A tyrosine on a beta strand near the N-terminus of the target lay in the midst of the site, with aliphatic side chains nearby and arginines farther out. The target was the protein component of ribonuclease P from the Terrabacteria group, and the binder was a 78-residue minibinder. All structures were modeled, and every verdict on binding was a prediction drawn from those models, not a measurement.

Target sequence: MLVLYIAPNELEGTRVGITVSRRVGNAVVRNRVRRRLREALRARFSHLSPGSDVLVVARPASAQATWAELNAALDTLLQRAGATQGV

Starting binder: PRIQVVYGGRTVTFPFDSEKSELPPDYSYRISFDDSDPPREIRLVREGDEYRLIFDTKDGRMIFVFDRNGRFLRYEEQ

Predicted structure:
Amino acid sequence: MLVLYIAPNELEGTRVGITVSRRVGNAVVRNRVRRRLREALRARFSHLSPGSDVLVVARPASAQATWAELNAALDTLLQRAGATQGV
Amino acid sequence: PRIQVVYGGRTVTFPFDSEKSELPPDYSYRISFDDSDPPREIRLVREGDEYRLIFDTKDGRMIFVFDRNGRFLRYEEQ
């Protein structure tokens, strides 16, 4: 339901962007999905790799996702991309 | 520079022509998908001064666009 892009940047901070596919729905539906993703990413911001540009793309299935499903998908994406700070 | 796509326990790597890149040779872009709908086909295509990483999915085409130095420019859909 989601796609994550990450790359190192040459800045001191991490930047996070969200794009919601036009196929998700109308503007009301897309804004709801965007807001939910923003909240989920904000909760995880301190865990993101420092000095990174991060983009999350919401695919059509995200319009029907529960909060639990959305967060689980985001965790999977971050882990696969190695986008979290390790110890 | 290179692009790594991670999905379904796999990693596919697409190198850029780094001869004129301003980025370090080991600079890496990572793109991950969740398990629900993996891409059917993944292609890196050069079009003029841009590189297009194209994912054919059930939802249509997802396109990540990079400049000739390997720096991300924009996301597009078809």

In the starting model, the binder's third strand paired with the target's backbone at Leu4 and Ile6. Binder Tyr29, Ile31 and several phenylalanines gathered around the target's Tyr5, while binder aspartates formed salt bridges with its Arg59 and Arg80. Each variant was made from, and compared with, the best design so far, the incumbent.

The replacement Y27F left predicted binding unchanged. In a binder loop, Tyr27 had rested against target Pro8 and hydrogen-bonded to its backbone. Phenylalanine gave up that bond but touched both Ala7 and Pro8, apparently an even trade. The starting design remained the incumbent.

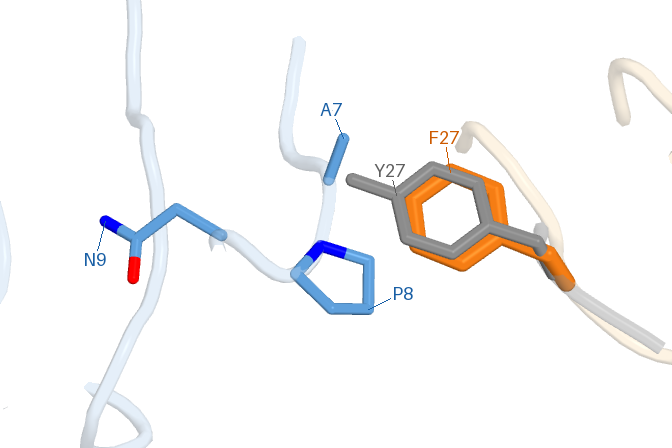
Y27F is shown beside target Ala7, Pro8 and Asn9, with the old side chain in gray, the new one in orange and the target's residues in blue. Each close-up shows one of several predicted models, with close polar atoms joined by dashes; only those that persist from model to model count as bonds in the text.

V6I ranked higher and became the incumbent. Both side chains, on the binder's first strand, lay against target Arg80. An arginine offers a hydrocarbon stem as well as a charge, and the extra carbon of isoleucine may have covered it better while keeping the beta branching that suits a strand.

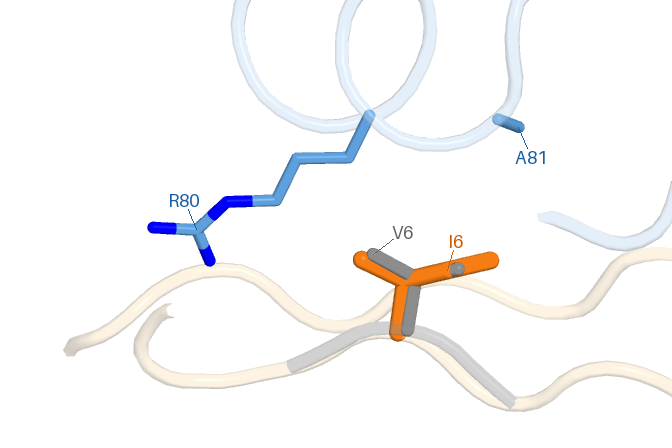
V6I is shown with target Arg80 and Ala81.

With Q78Y, computed binding went down. The binder's last residue hydrogen-bonded to target Arg23 through its main chain, and tyrosine did the same. The contacts did not explain the loss, and glutamine stayed.

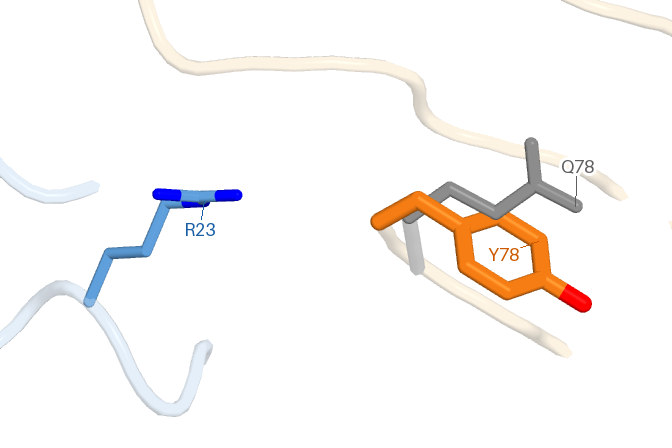
Q78Y is shown with target Arg23.

The double replacement R30Q/F33G, in the pairing strand, was predicted to be deleterious. Gln30 kept the backbone pairing with target Ile6 but lacked the arginine's hydrogen bond to the backbone of Ala81. Glycine removed the ring that had lain against target Val3 and Arg59, and binder Ser32 lost its hold on target Leu77. Binder Tyr7 reached Val3 and Arg59 instead, evidently without making up the difference. Neither replacement could be blamed separately.

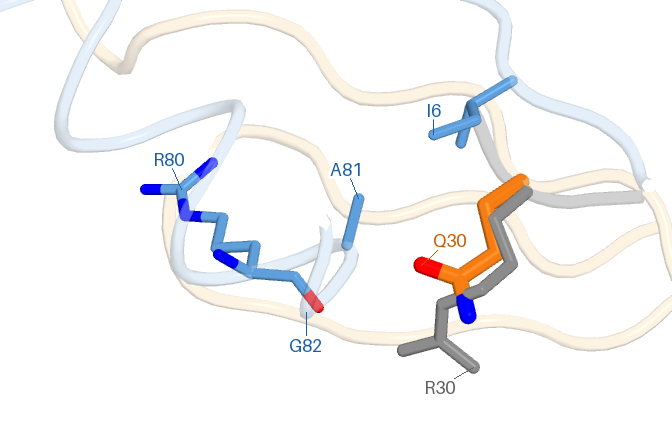
R30Q is shown with target Ile6, Arg80, Ala81 and Gly82.

S32V/Y75F was predicted to be neutral and was not kept. Valine preserved the strand pairing with target Leu4, and exchanged the serine's hydrogen bond to the backbone of Leu77 for added contact with Ala81. On the binder's last strand, Phe75 met target Thr19 and Val57 just as tyrosine had, suggesting that the ring mattered more than its hydroxyl.

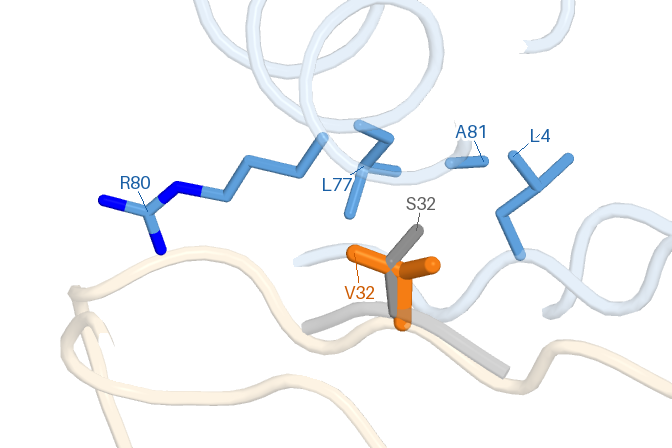
S32V is shown with target Leu4, Leu77, Arg80 and Ala81.

I31Y ranked lower than the incumbent. Either side chain reached from the pairing strand to target Tyr5, but in the variant binder Asp34 lost contact with target Ala73. The bulkier ring may have fitted poorly in an already crowded cluster.

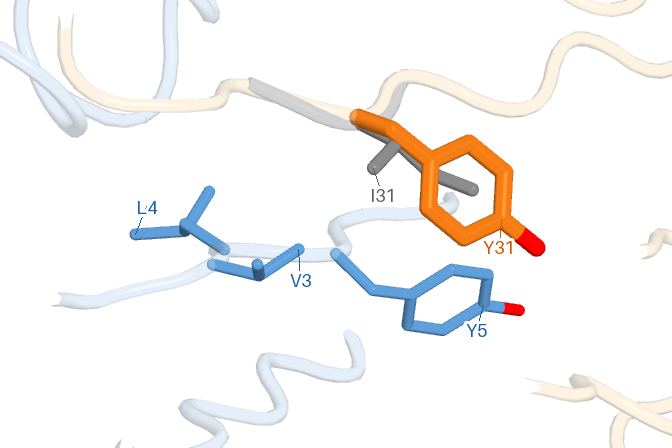
I31Y is shown with target Val3, Leu4 and Tyr5.

Predicted binding was unchanged by S28R/S32V, and the incumbent stood. Binder position 28 only grazed target Ile6, Ala7 and Pro8, whether serine or arginine. Val32 again traded the hydrogen bond to target Leu77 for broader nonpolar contact, here adding Leu4 and Ala81.

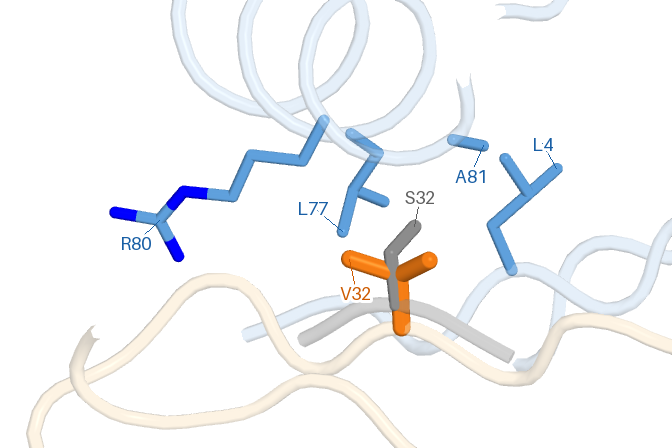
S32V is shown with target Leu4, Leu77, Arg80 and Ala81.

The D34Y variant was predicted to bind more weakly. From the loop after the pairing strand, Asp34 had hydrogen-bonded to the backbone of target Met1 and Leu2. Tyrosine spread over Met1, Ala73, Thr76 and Leu77 and made a main-chain bond with Leu2, but binder Ser32 lost Leu77 and binder Ser36 lost its bond to Met1. The wider contact seemed to be worth less than the polar network it disturbed.

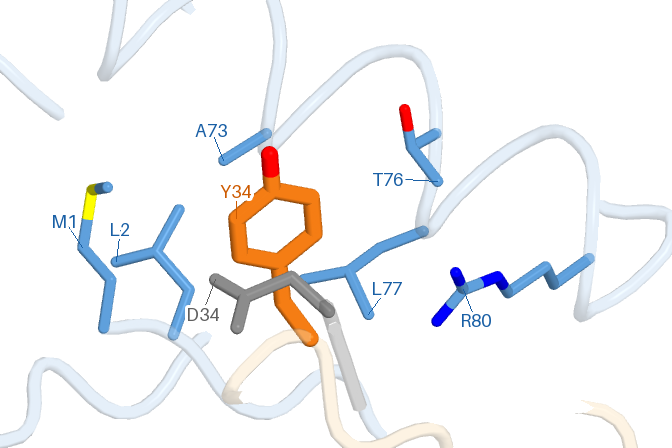
D34Y is shown with target Met1, Leu2, Ala73, Thr76, Leu77 and Arg80.

Computed binding also went down with M62S/F64L, on the binder's sixth strand. Met62 had spanned target Val3, Val57 and Arg59, whereas serine made no lasting contact; position 64 touched the target only lightly before and after. Binder Thr57 picked up target Arg59, but binder Asp59 lost its salt bridge to that arginine. Uncovering the valines was a plausible cost, although the two replacements were not tested apart.

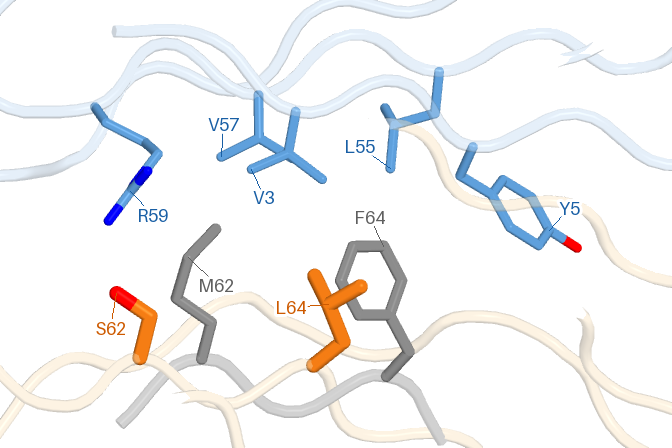
M62S and F64L are shown with target Val3, Tyr5, Leu55, Val57 and Arg59.

Y7R reduced predicted binding. On the binder's first strand, Tyr7 had only brushed target Arg80, and arginine found no stable partner. Binder Asp34 also slipped from target Ala73. Charge repulsion or a loss of support within the binder could have been responsible, but the contacts settled neither.

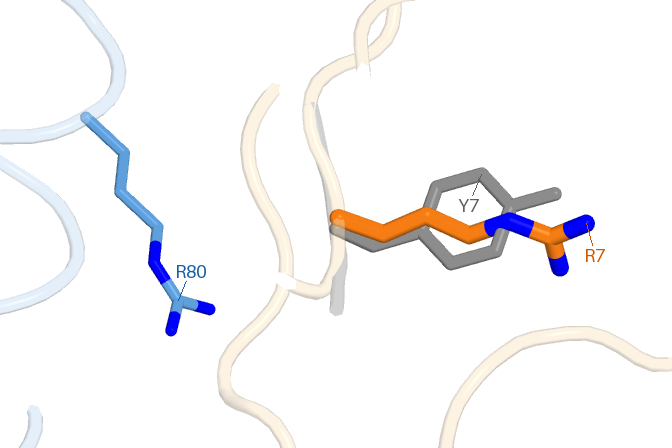
Y7R is shown with target Arg80.

F72T was predicted to be deleterious. From a binder loop, Phe72 had lain against target Tyr5 and Leu55. Threonine still touched Tyr5 and even hydrogen-bonded to it, but no longer reached Leu55, and binder Asp34 and Ser36 lost contacts with target Ala73 and Met1, respectively. The new bond was apparently a poor substitute for the ring.

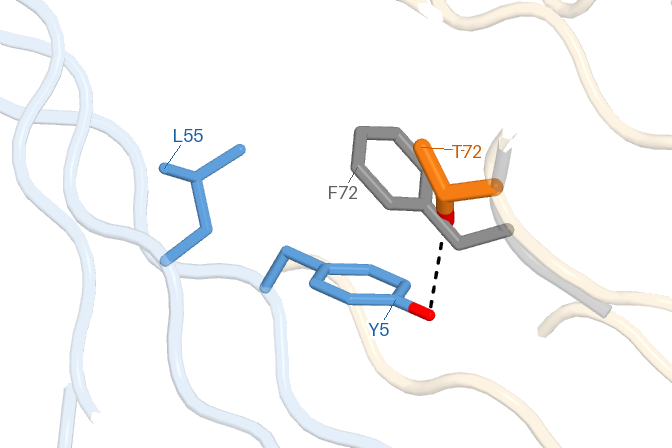
F72T is shown with target Tyr5 and Leu55.

Y27F/S28E improved predicted binding and became the incumbent. Phe27 again exchanged a hydrogen bond for contact with target Ala7 alongside Pro8, while Glu28 stayed at the fringe, as serine had. Since Y27F alone had been neutral in the starting design, the gain may have involved the glutamate or the combination. Negative charge might suit this arginine-rich target, but no new salt bridge appeared, and S28E was never tested alone.

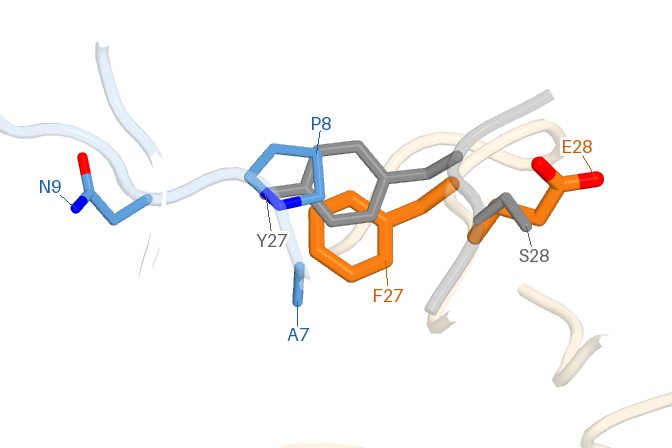
Y27F and S28E are shown with target Ala7, Pro8 and Asn9.

S32N/E77D ranked far lower. Asn32 kept the pairing with target Leu4 and the contact with Leu77, but lost the hydrogen bond to the latter's backbone. On the binder's last strand, Asp77 still bonded to target Ser21 and added a bond to the backbone of Arg22. Valine had forfeited the same Leu77 bond in neutral variants, so that loss hardly explained so large a fall. Asparagine may have fitted the strand poorly, or the shorter acid may have contributed.

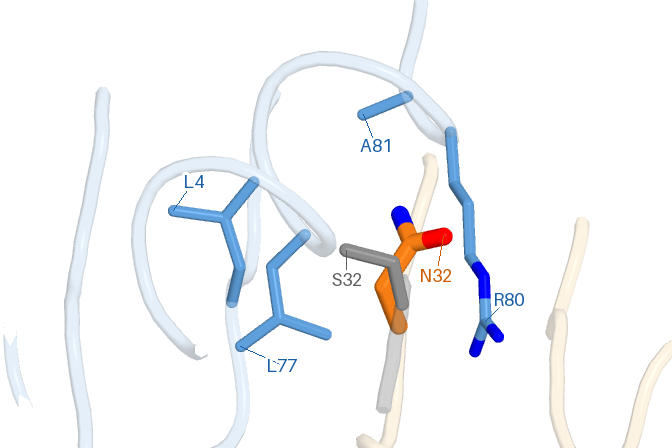
S32N is shown with target Leu4, Leu77, Arg80 and Ala81.

The F27L/E77D variant was predicted to bind more weakly. Leu27 retained target Pro8 but fell short of Ala7, and Asp77 met target Ser21 as glutamate had. Both variants carrying E77D had thus ranked lower, which cast suspicion on the shorter side chain without isolating it.

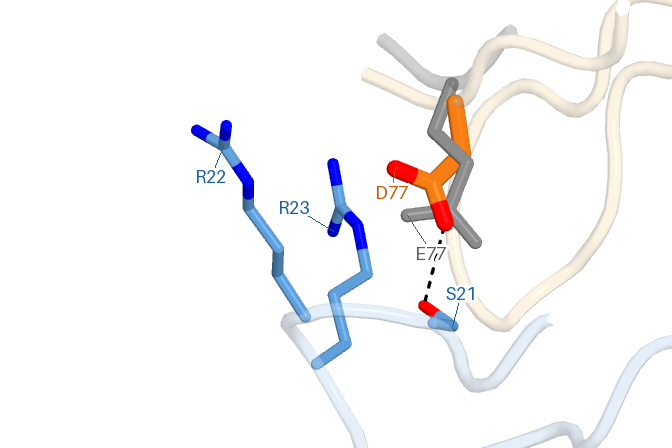
E77D is shown with target Ser21, Arg22 and Arg23.

With G70A, computed binding went up, and the variant became the incumbent. Neither residue at this binder loop position made lasting contact with the target, so the contacts offered no explanation. Alanine restricts the backbone more than glycine and may have steadied the loop bearing Phe72.

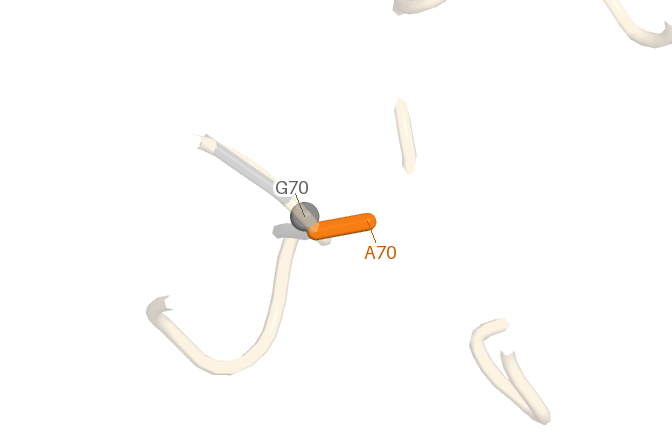
G70A is shown, with no target residue close enough to be drawn.

F72I ranked far below the incumbent. Isoleucine still touched target Tyr5, but the surrounding contacts shifted: binder Phe64 moved from Tyr5 to target Val57, binder Phe66 moved onto Tyr5, and binder Phe27 lost target Ala7. Together with F72T, this suggested that the position needed the shape of an aromatic ring, and that hydrophobicity alone was insufficient.

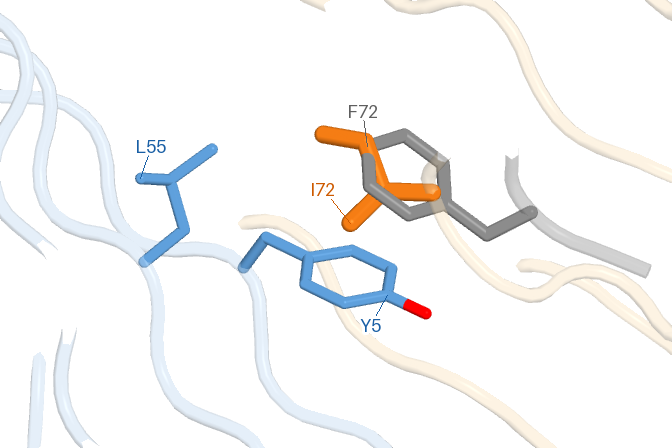
F72I is shown with target Tyr5 and Leu55.

T57Q was predicted to be neutral and was not kept. In a binder loop, glutamine lay against target Arg59, which threonine had scarcely reached, but binder Asp37 lost its main-chain hydrogen bond to the same arginine. The two changes may have canceled.

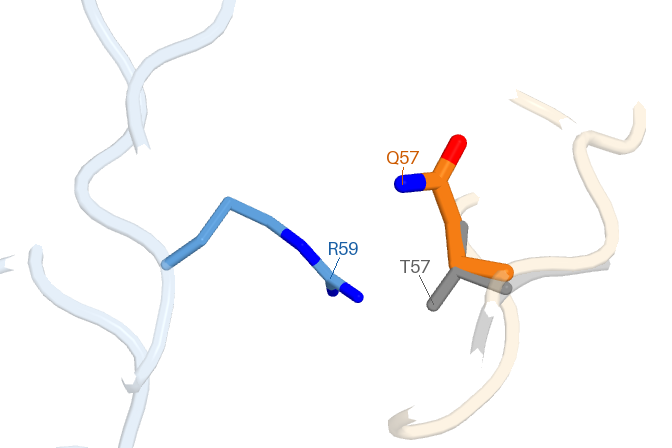
T57Q is shown with target Arg59.

The best design overall carried V6I/Y27F/S28E/G70A. It ranked far higher than the starting design, and its interface was predicted with confidence.

Final binder: PRIQVIYGGRTVTFPFDSEKSELPPDFEYRISFDDSDPPREIRLVREGDEYRLIFDTKDGRMIFVFDRNARFLRYEEQ

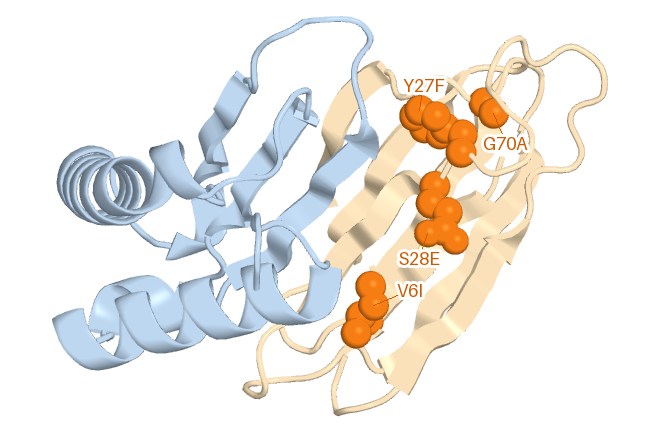
The whole final complex is shown with the target in pale blue, the binder in pale orange and the side chains that differ from the start as orange spheres.

For this target, the predictions favored a binder strand paired with the target's Leu4 and Ile6, and a nonpolar cluster around its Tyr5 built from binder Tyr29, Ile31, Phe64 and Phe72. Within that cluster they preferred phenylalanine at 72 and isoleucine over tyrosine at 31. Binder Phe33, Met62 and an aromatic ring at 75 covered the adjoining target Val3, Val57 and Thr19, and binder Phe27 covered target Ala7 and Pro8. Binder position 32 accepted a small serine or valine, and isoleucine at 6 was preferred against target Arg80.

Around the rim, the favored design kept binder Asp34 on the target's N-terminal backbone, Asp35 and Asp59 in salt bridges with target Arg80 and Arg59, and Glu77 on target Ser21. It also carried binder Glu28 and Ala70, which made little or no direct contact. The predictions argued against tyrosine at binder positions 31, 34 and 78, arginine at 7, and beta-branched residues at 72. Less certainly, because the replacements came in pairs, they disfavored asparagine at 32 and smaller side chains at 27, 30, 33, 62, 64 and 77.